# Varying a nanobody against PqqD

The target was coenzyme PQQ synthesis protein D (PqqD) from Intrasporangiaceae.

Target sequence: MKVQRWEATDELLRDGEAAILIRGNVVRLTELSTVIYLLTDRAIDVRDLADQLESRFGVPTDDSTLRKTNDAVAELIRYGILRRA

Starting nanobody, numbered sequentially along the chain: QVQLVESGGGLVQPGGSLRLSCAASGFSSWISFIAWFRQAPGKEREGVSWLRISSGSTTYVDSVKDRFTISRHNANNTVYLQMNMLKPEDTAIYYCAAAWGVVPIDPDDPVDYWGQGTQVTVSS

Predicted complex (target, then binder):
Amino acid sequence: MKVQRWEATDELLRDGEAAILIRGNVVRLTELSTVIYLLTDRAIDVRDLADQLESRFGVPTDDSTLRKTNDAVAELIRYGILRRA
Amino acid sequence: QVQLVESGGGLVQPGGSLRLSCAASGFSSWISFIAWFRQAPGKEREGVSWLRISSGSTTYVDSVKDRFTISRHNANNTVYLQMNMLKPEDTAIYYCAAAWGVVPIDPDDPVDYWGQGTQVTVSS
């Protein structure tokens, strides 16, 4: 599966966390989701995304990197930040 | 495996102070928040405060604002809850909790990991 972020109207980055203006709403992202947001400027396969997150954040505790990446992507799609590409 | 161990509970008089500690191990960079919850006798467990790991920003429920302070010591991966001006209604089992998330969480959001709890009793 490939995912890509929606185009934001504006972005503010501070201390590794972004606040983005998208579809008239301000959404504050955690450090993890900020990195996902930055990596999804172009469509990316979730397996490749998981590899990059593992390189940056290590293996998630008590979970597989791929499963946790899929969970994070699903949440970001629900918030209207990412889309299936 | 994430493990959370609370300490610092006890018996204290109204108006007194306690500092709770939560020793966290097995943490990865995927954990976004550490929080304190409490459960009073006969009541549902409720959120008290939380701290975002990356930014250090803090949030509190209204009933403890200006009395409780959450903080973190990065060197030993310990999170504290300083409780001042304690009241009998603060009597509860206090739980350290941790969660991941893609947006900041609040006390009503699901928690991924729980400690075993430490008792705080405020009584004359």
């Amino acid at each position: 599966m490939k995912v890509q972020r929606w185009e934001a109207t504006d972005e503010l980055l501070r201390d590794g966390e972004a606040a983005i203006l998208i579809r008239g709403n301000v959404v504050r992202l955690t450090e993890l989701s900020t990195v996902i947001y930055l990596l999804t400027d172009r469509a990316i396969d979730v397996r490749d995304l998981a590899d990059q997150l593992e390189s940056r954040f290590g293996v998630p505790t008590d979970d597989s990197t791929l499963r946790k990446t899929n969970d994070a992507v699903a949440e970001l799609i629900r918030y209207g930040i990412l889309r299936r590409a | 495996q994430v493990q959370l161990v609370e300490s610092g509970g006890g018996l204290v008089q109204p108006g007194g102070s306690l500092r709770l500690s939560c020793a966290a191990s097995g943490f990865s960079s995927w954990i976004s928040f550490i929080a304190w919850f409490r459960q009073a006798p006969g009541k549902e467990r409720e959120g008290v405060s939380w701290l975002r790991i990356s930014s250090g920003s803090t949030t509190y429920v209204d009933s403890v604002k200006d009395r409780f302070t959450i903080s973190r010591h990065n060197a030993n991966n310990t999170v504290y809850l300083q409780m001042n001006m304690l009241k009998p209604e603060d009597t509860a089992i206090y739980y350290c909790a941790a969660a991941w998330g893609v947006v900041p969480i609040d006390p009503d959001d699901p928690v991924d990991y729980w400690g075993q709890g430490t008792q705080v009793t405020v009584s004359s």

All structures and binding outcomes here are computed predictions, and none was measured experimentally.

## 1. S28Q, F33T, V102S

These substitutions were predicted to diminish binding relative to the starting design, the first template. In CDR3, V102 had rested against target S33 and the helical residues A72, E75, L76 and Y79, a partly nonpolar surface that the smaller, polar serine may suit poorly. In CDR1, F33 had leaned on target T30, while S28 only grazed target V59, P60 and T61. The mutant could not be placed reliably, leaving its contacts unknown.

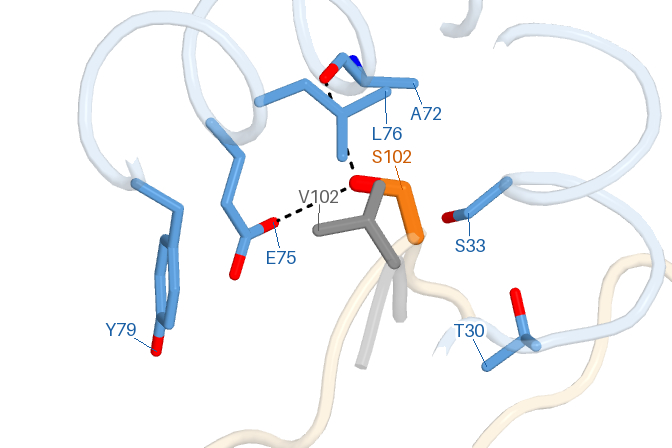
V102S near target S33, A72, E75, L76 and Y79, with the old side chain gray, the new one orange and target residues blue. Throughout, dashed lines are the polar contacts of just the one model drawn; the text goes by what most predictions agree on, which may be fewer bonds.

## 2. S32R, R52Y, S54R, S57T

Computed binding went down with this set. In CDR2, R52 had formed a salt bridge with target E17, which neutral tyrosine cannot make, and S54 had sat against target E31, where arginine would need much more room. Binder S32 and S57 had been marginal to the interface. With no dependable model of the complex, lost charge pairing and crowding were only possible explanations.

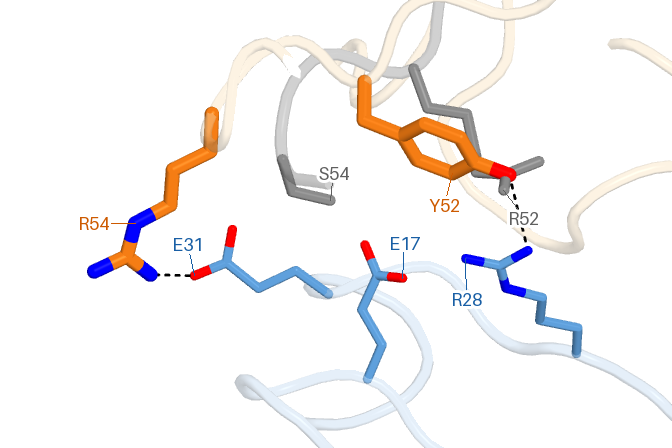
S54R and R52Y with target E17, R28 and E31.

## 3. S54D, S57D, P104K, Y113Q

The predicted effect was negative. Aspartate at 54 introduced an acid where serine had met target E31, and lysine at 104 introduced a base where CDR3 proline had met target R28. Either could cause repulsion, although the mutant's position was too uncertain to tell. Binder S57 and Y113 had only brushed target R28 and D62, respectively.

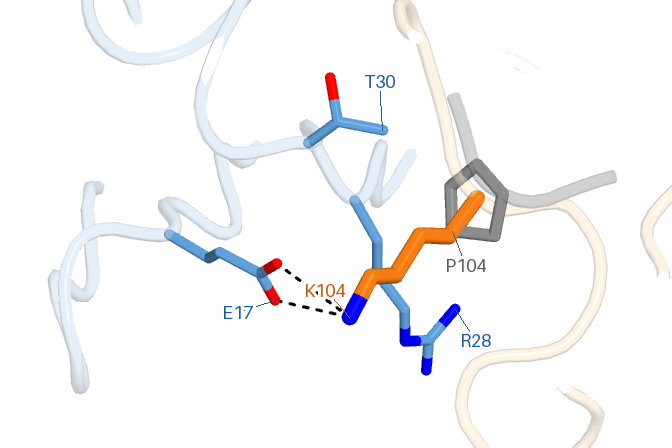
P104K with target E17, R28 and T30.

## 4. F33N, S54R, V102H

This combination was predicted to destabilize the complex. Asparagine removed the binder's aromatic ring from beside target T30, arginine again replaced the small S54, and histidine put a polar ring in place of the compact V102. Each could have disturbed the fit, but no trustworthy binding geometry emerged to separate them.

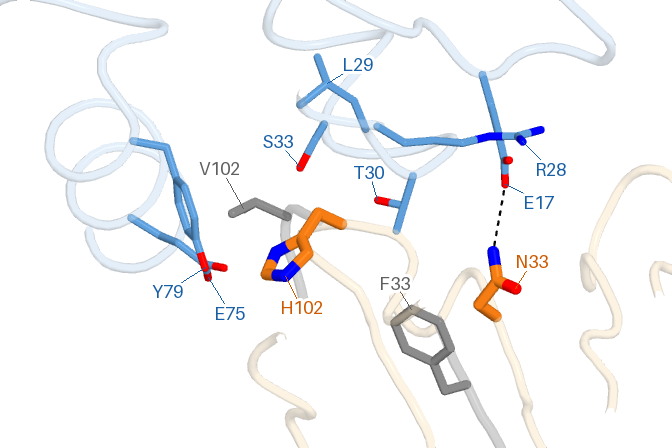
V102H and F33N with target R28, T30, S33, E75 and Y79.

## 5. W30L, F33I, S54T, V103H

Together these were expected to hurt. W30 in CDR1 had nestled among target L32, L53, F57, P60, T65 and K68 and hydrogen-bonded to the backbone of target G58. Leucine is hydrophobic too, but offers less surface and no side-chain donor, making it a plausible culprit. The other substitutions altered residues touching target T30, E31 and Y79, and the mutant's placement remained unresolved.

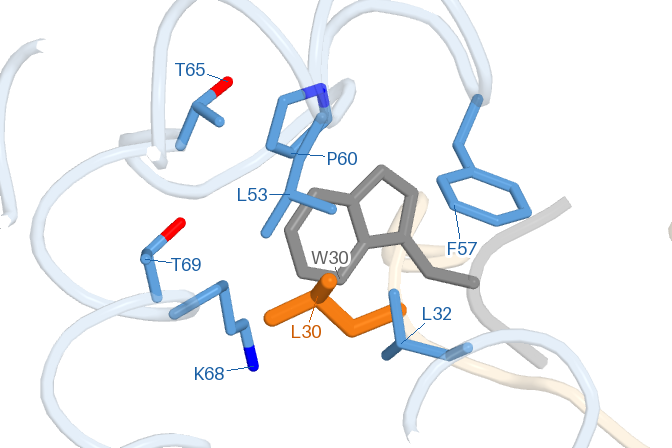
W30L among target L32, L53, F57, P60, T65 and K68.

## 6. W30R, W100T

Computed binding fell when these tryptophans were replaced. Arginine brought charge to the largely hydrophobic site of binder W30, close to target K68. Threonine at 100 removed the CDR3 ring that had covered target K68, D71 and A72. Loss of broad aromatic packing was a reasonable explanation, though no credible arrangement of the complex was available to confirm it.

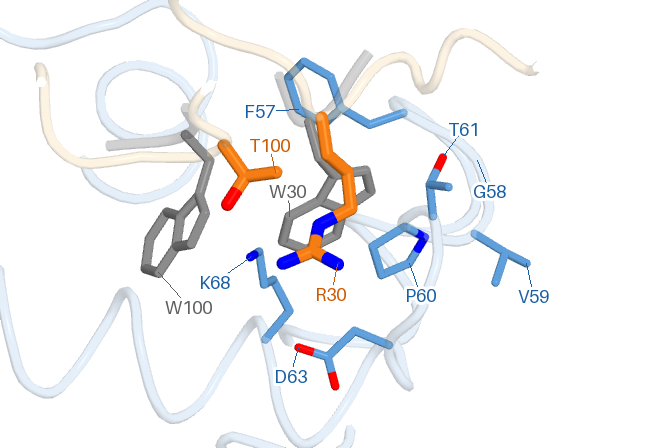
W30R and W100T, with the mutant laid onto the earlier design's pose, near target F57, G58, P60 and K68.

## 7. W30F, P104L

This pair was predicted to diminish binding. Phenylalanine kept binder position 30 aromatic, but lacked the indole's reach and the NH needed to bond to target G58. Leucine replaced the rigid proline beside target R28. The docking was again uncertain, so neither substitution could be blamed alone.

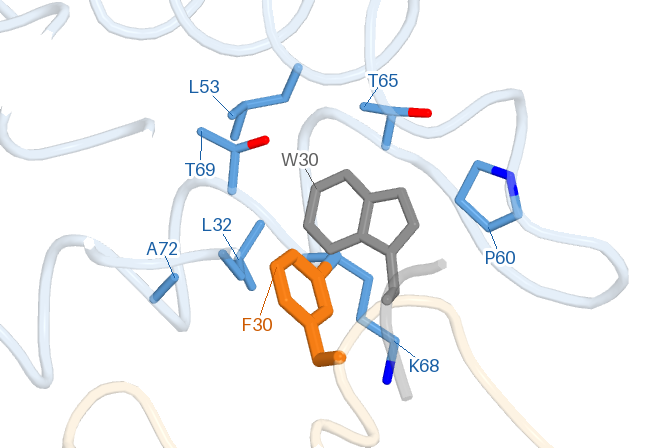
W30F with target L32, L53, P60, K68 and A72.

## 8. G26Y, S32L, S54K, V102N

The predicted effect of these substitutions was negative. Binder G26 had made a backbone hydrogen bond to target T61, and tyrosine would restrict that stretch of CDR1. Leucine and lysine added bulk near target T30 and E31, while asparagine made position 102 polar. The last change might again have weakened packing against the target helix, but the model gave no reliable new contacts.

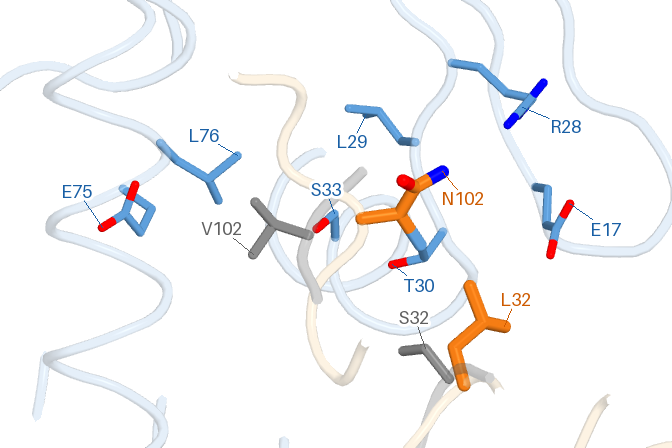
V102N and S32L with target R28, T30, S33, E75 and L76.

## 9. I53T, P104E

Computed binding went up, and this mutant became the template. E104 kept proline's packing against target R28 and added a backbone-to-backbone hydrogen bond with that strand residue, while binder V103 gained contact with target V27. Replacing proline frees a backbone NH, but the leucine and lysine tried earlier would have done so too. Glutamate's charge may have suited the neighboring arginine, although no salt bridge appeared. Position 53 in CDR2 had no lasting target contact before or after, and its contribution was unknown.

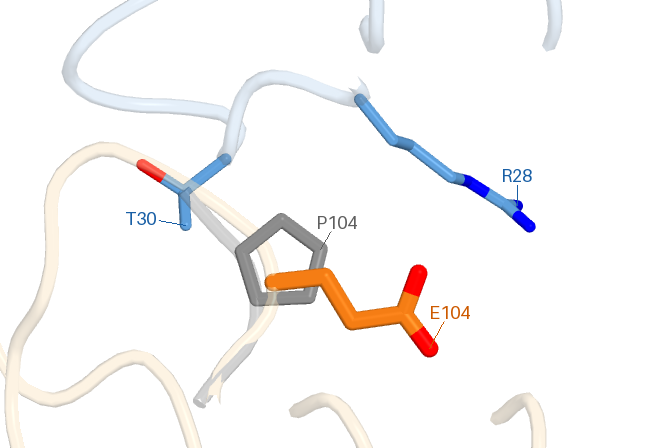
P104E beside target R28 and T30.

## 10. G26Q, G101K

Predicted binding was essentially unchanged, so the template was kept. Binder position 26 only skimmed target T61 as either residue. K101 preserved glycine's hydrogen bond to target T30, an interaction that uses the binder's backbone and so can survive a side-chain change. Next door, V102 gained a backbone hydrogen bond to T30 but stopped packing against target S33.

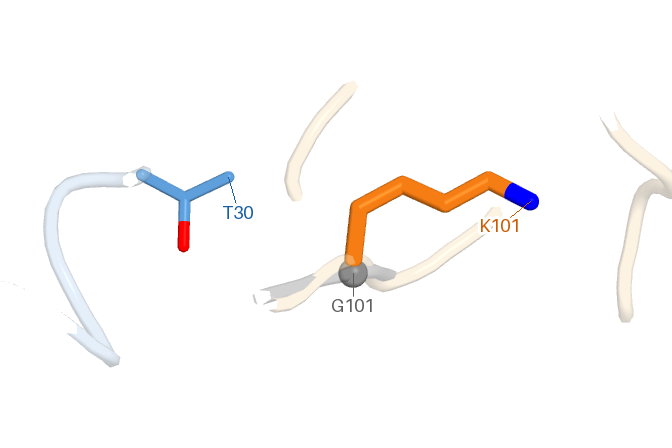
G101K beside target T30.

## 11. W30F, S54A

These substitutions were predicted to destabilize the complex. The nanobody shifted, and F30 lay against target L32, I36 and A72, giving up tryptophan's contacts with L53, F57, P60 and K68 and its bond to G58. Alanine lost the hydrogen bond that S54 made to target E17 in this template, along with the packing on E31. Binder F27 picked up target P60, but binder V2 and S32 lost their contacts. The smaller ring probably anchored CDR1 less well, though the missing hydroxyl could also have mattered.

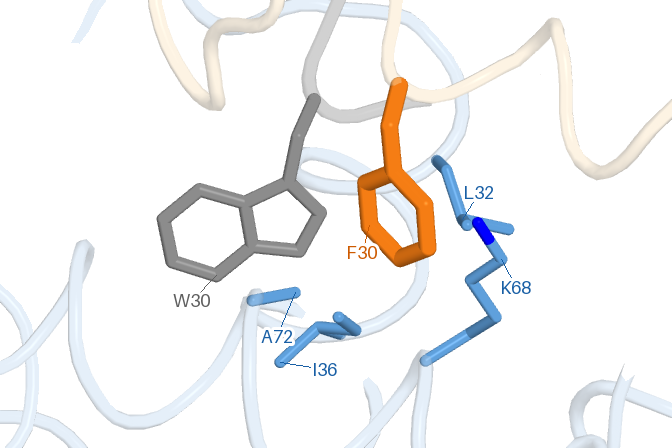
W30F, with the old binder laid onto the new pose, near target L32, I36, K68 and A72.

## 12. A99Y, G101S

This CDR3 pair was predicted to boost binding and was carried forward. S101 retained the backbone hydrogen bond to target T30, and position 99 made no persistent target contact as alanine or tyrosine. Elsewhere, binder S28 settled against target P60 and binder D106 hydrogen-bonded to target Y79, while V103 left target V27. Since the substituted residues gained no contacts themselves, any benefit may have come through the shape of the loop.

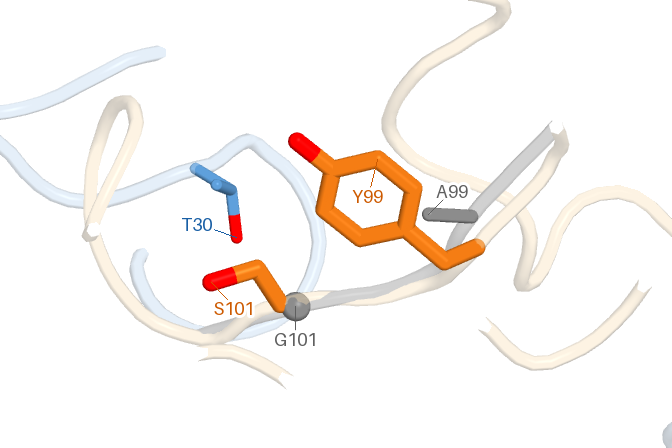
G101S and A99Y with target T30.

## 13. S28N, D106Y, P110D

The predicted effect was positive, and all three substitutions entered the template. Binder N28 traded serine's contacts with target P60 and T61 for a hydrogen bond to the backbone of V59, a natural partner for an amide. In CDR3, Y106 gave up the bond to target Y79, and position 110 remained without a steady partner. Binder R52 regained its salt bridge with target E17, and binder E104 no longer sat close to that acid. Better charge pairing may therefore have contributed.

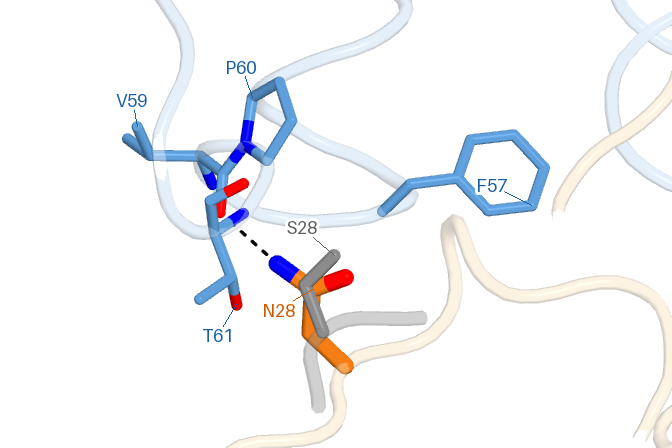
S28N with target F57, V59, P60 and T61.

## 14. S54A, S101T, V102A

This mutant was expected to hurt binding and was set aside. A54 still touched target E31 but could not hydrogen-bond to E17, while T101 kept the backbone bond to target T30. A102 made additional backbone hydrogen bonds, yet lost valine's packing against target S33, A72 and Y79. Binder W100 also lost contact with target K68 and D71. The extra bonds apparently did not compensate for the thinner CDR3 packing and the missing serine hydroxyl.

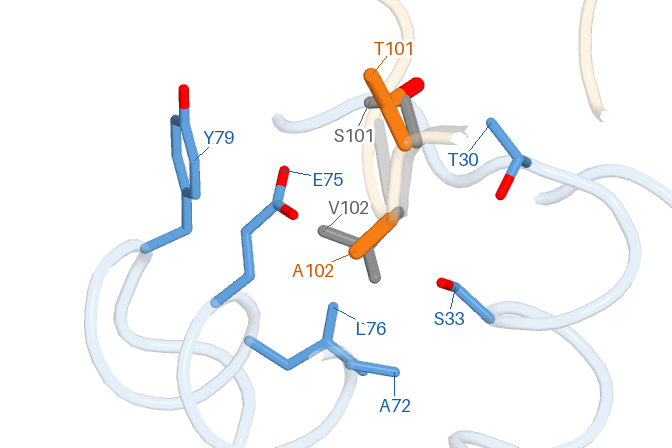
V102A and S101T with target T30, S33, A72, E75, L76 and Y79.

## 15. S29N, R52K, P107S, D108E

Computed binding rose, making this the new template. K52 preserved the salt bridge to target E17, though without arginine's additional packing, and binder N29 rested on target F57 as serine had. CDR3 positions 107 and 108 had no sustained target contact in either form. The contacts did not explain the gain, but they showed that lysine could supply the charge at 52.

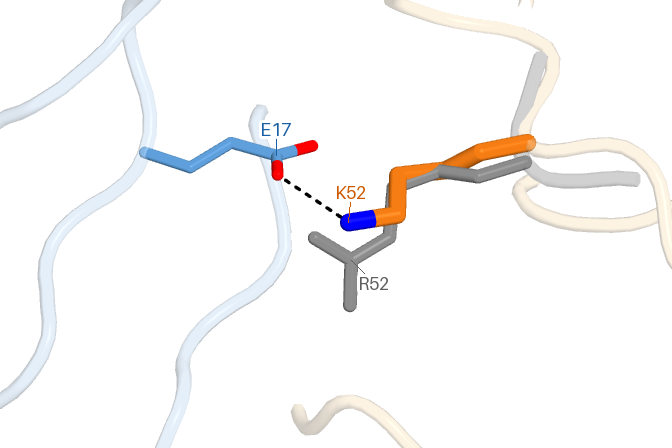
R52K beside target E17.

## 16. V102Y, E104T

This pair was predicted to diminish binding sharply. Y102 kept its backbone bonds to target T30 and S33, but its ring lay against target L32, A72 and E75, abandoning valine's packing on S33, L76 and Y79. T104 retained the backbone bond to target R28 while losing the packing and the negative charge. Binder V103 regained target V27. With the main-chain bonds intact, poor side-chain fit at one or both positions was the likeliest cause.

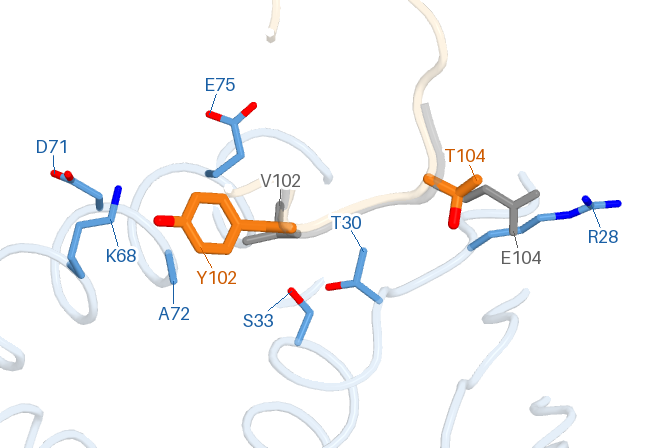
V102Y and E104T with target R28, T30, S33, A72 and E75.

## What the predictions favor against PqqD

The best design was mutant 15, which carried S28N, S29N, R52K, I53T, A99Y, G101S, P104E, D106Y, P107S, D108E and P110D. Its interface was modelled confidently, and its predicted binding was far better than that of the starting nanobody.

Final sequence: QVQLVESGGGLVQPGGSLRLSCAASGFNNWISFIAWFRQAPGKEREGVSWLKTSSGSTTYVDSVKDRFTISRHNANNTVYLQMNMLKPEDTAIYYCAAYWSVVEIYSEDDVDYWGQGTQVTVSS

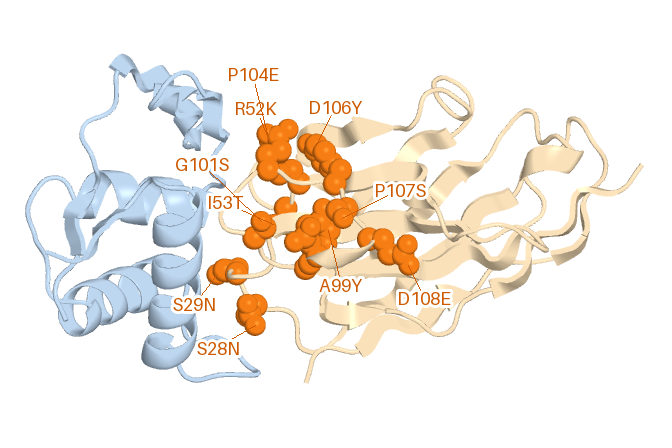
The whole final complex, with the target pale blue, the binder pale orange and side chains that differ from the start as orange spheres.

Because substitutions always came in groups, the preferences at individual positions are inferences. The predictions favor tryptophan at binder position 30, filling the site around target L32, L53, F57 and P60 and bonding to G58. They also favor valine at 102, against target A72, L76 and Y79, flanked by W100 on target K68, D71 and A72 and by V103 on Y79.

Around these anchors, the models favor backbone hydrogen bonds from binder positions 101, 102 and 104 to target T30, S33 and R28, with serine at 101 and glutamate at 104. CDR2 appears best served by a positive charge at 52 and a small hydroxyl-bearing serine at 54, both facing target E17. Asparagines at binder 28 and 29 fit along target F57 to T61.

The changes to avoid are shrinking the tryptophans, making 102 smaller, bulkier or polar, replacing S54 or F33, and removing the charge at 52 or 104. Every mutant that included one of these had lower predicted binding than its template.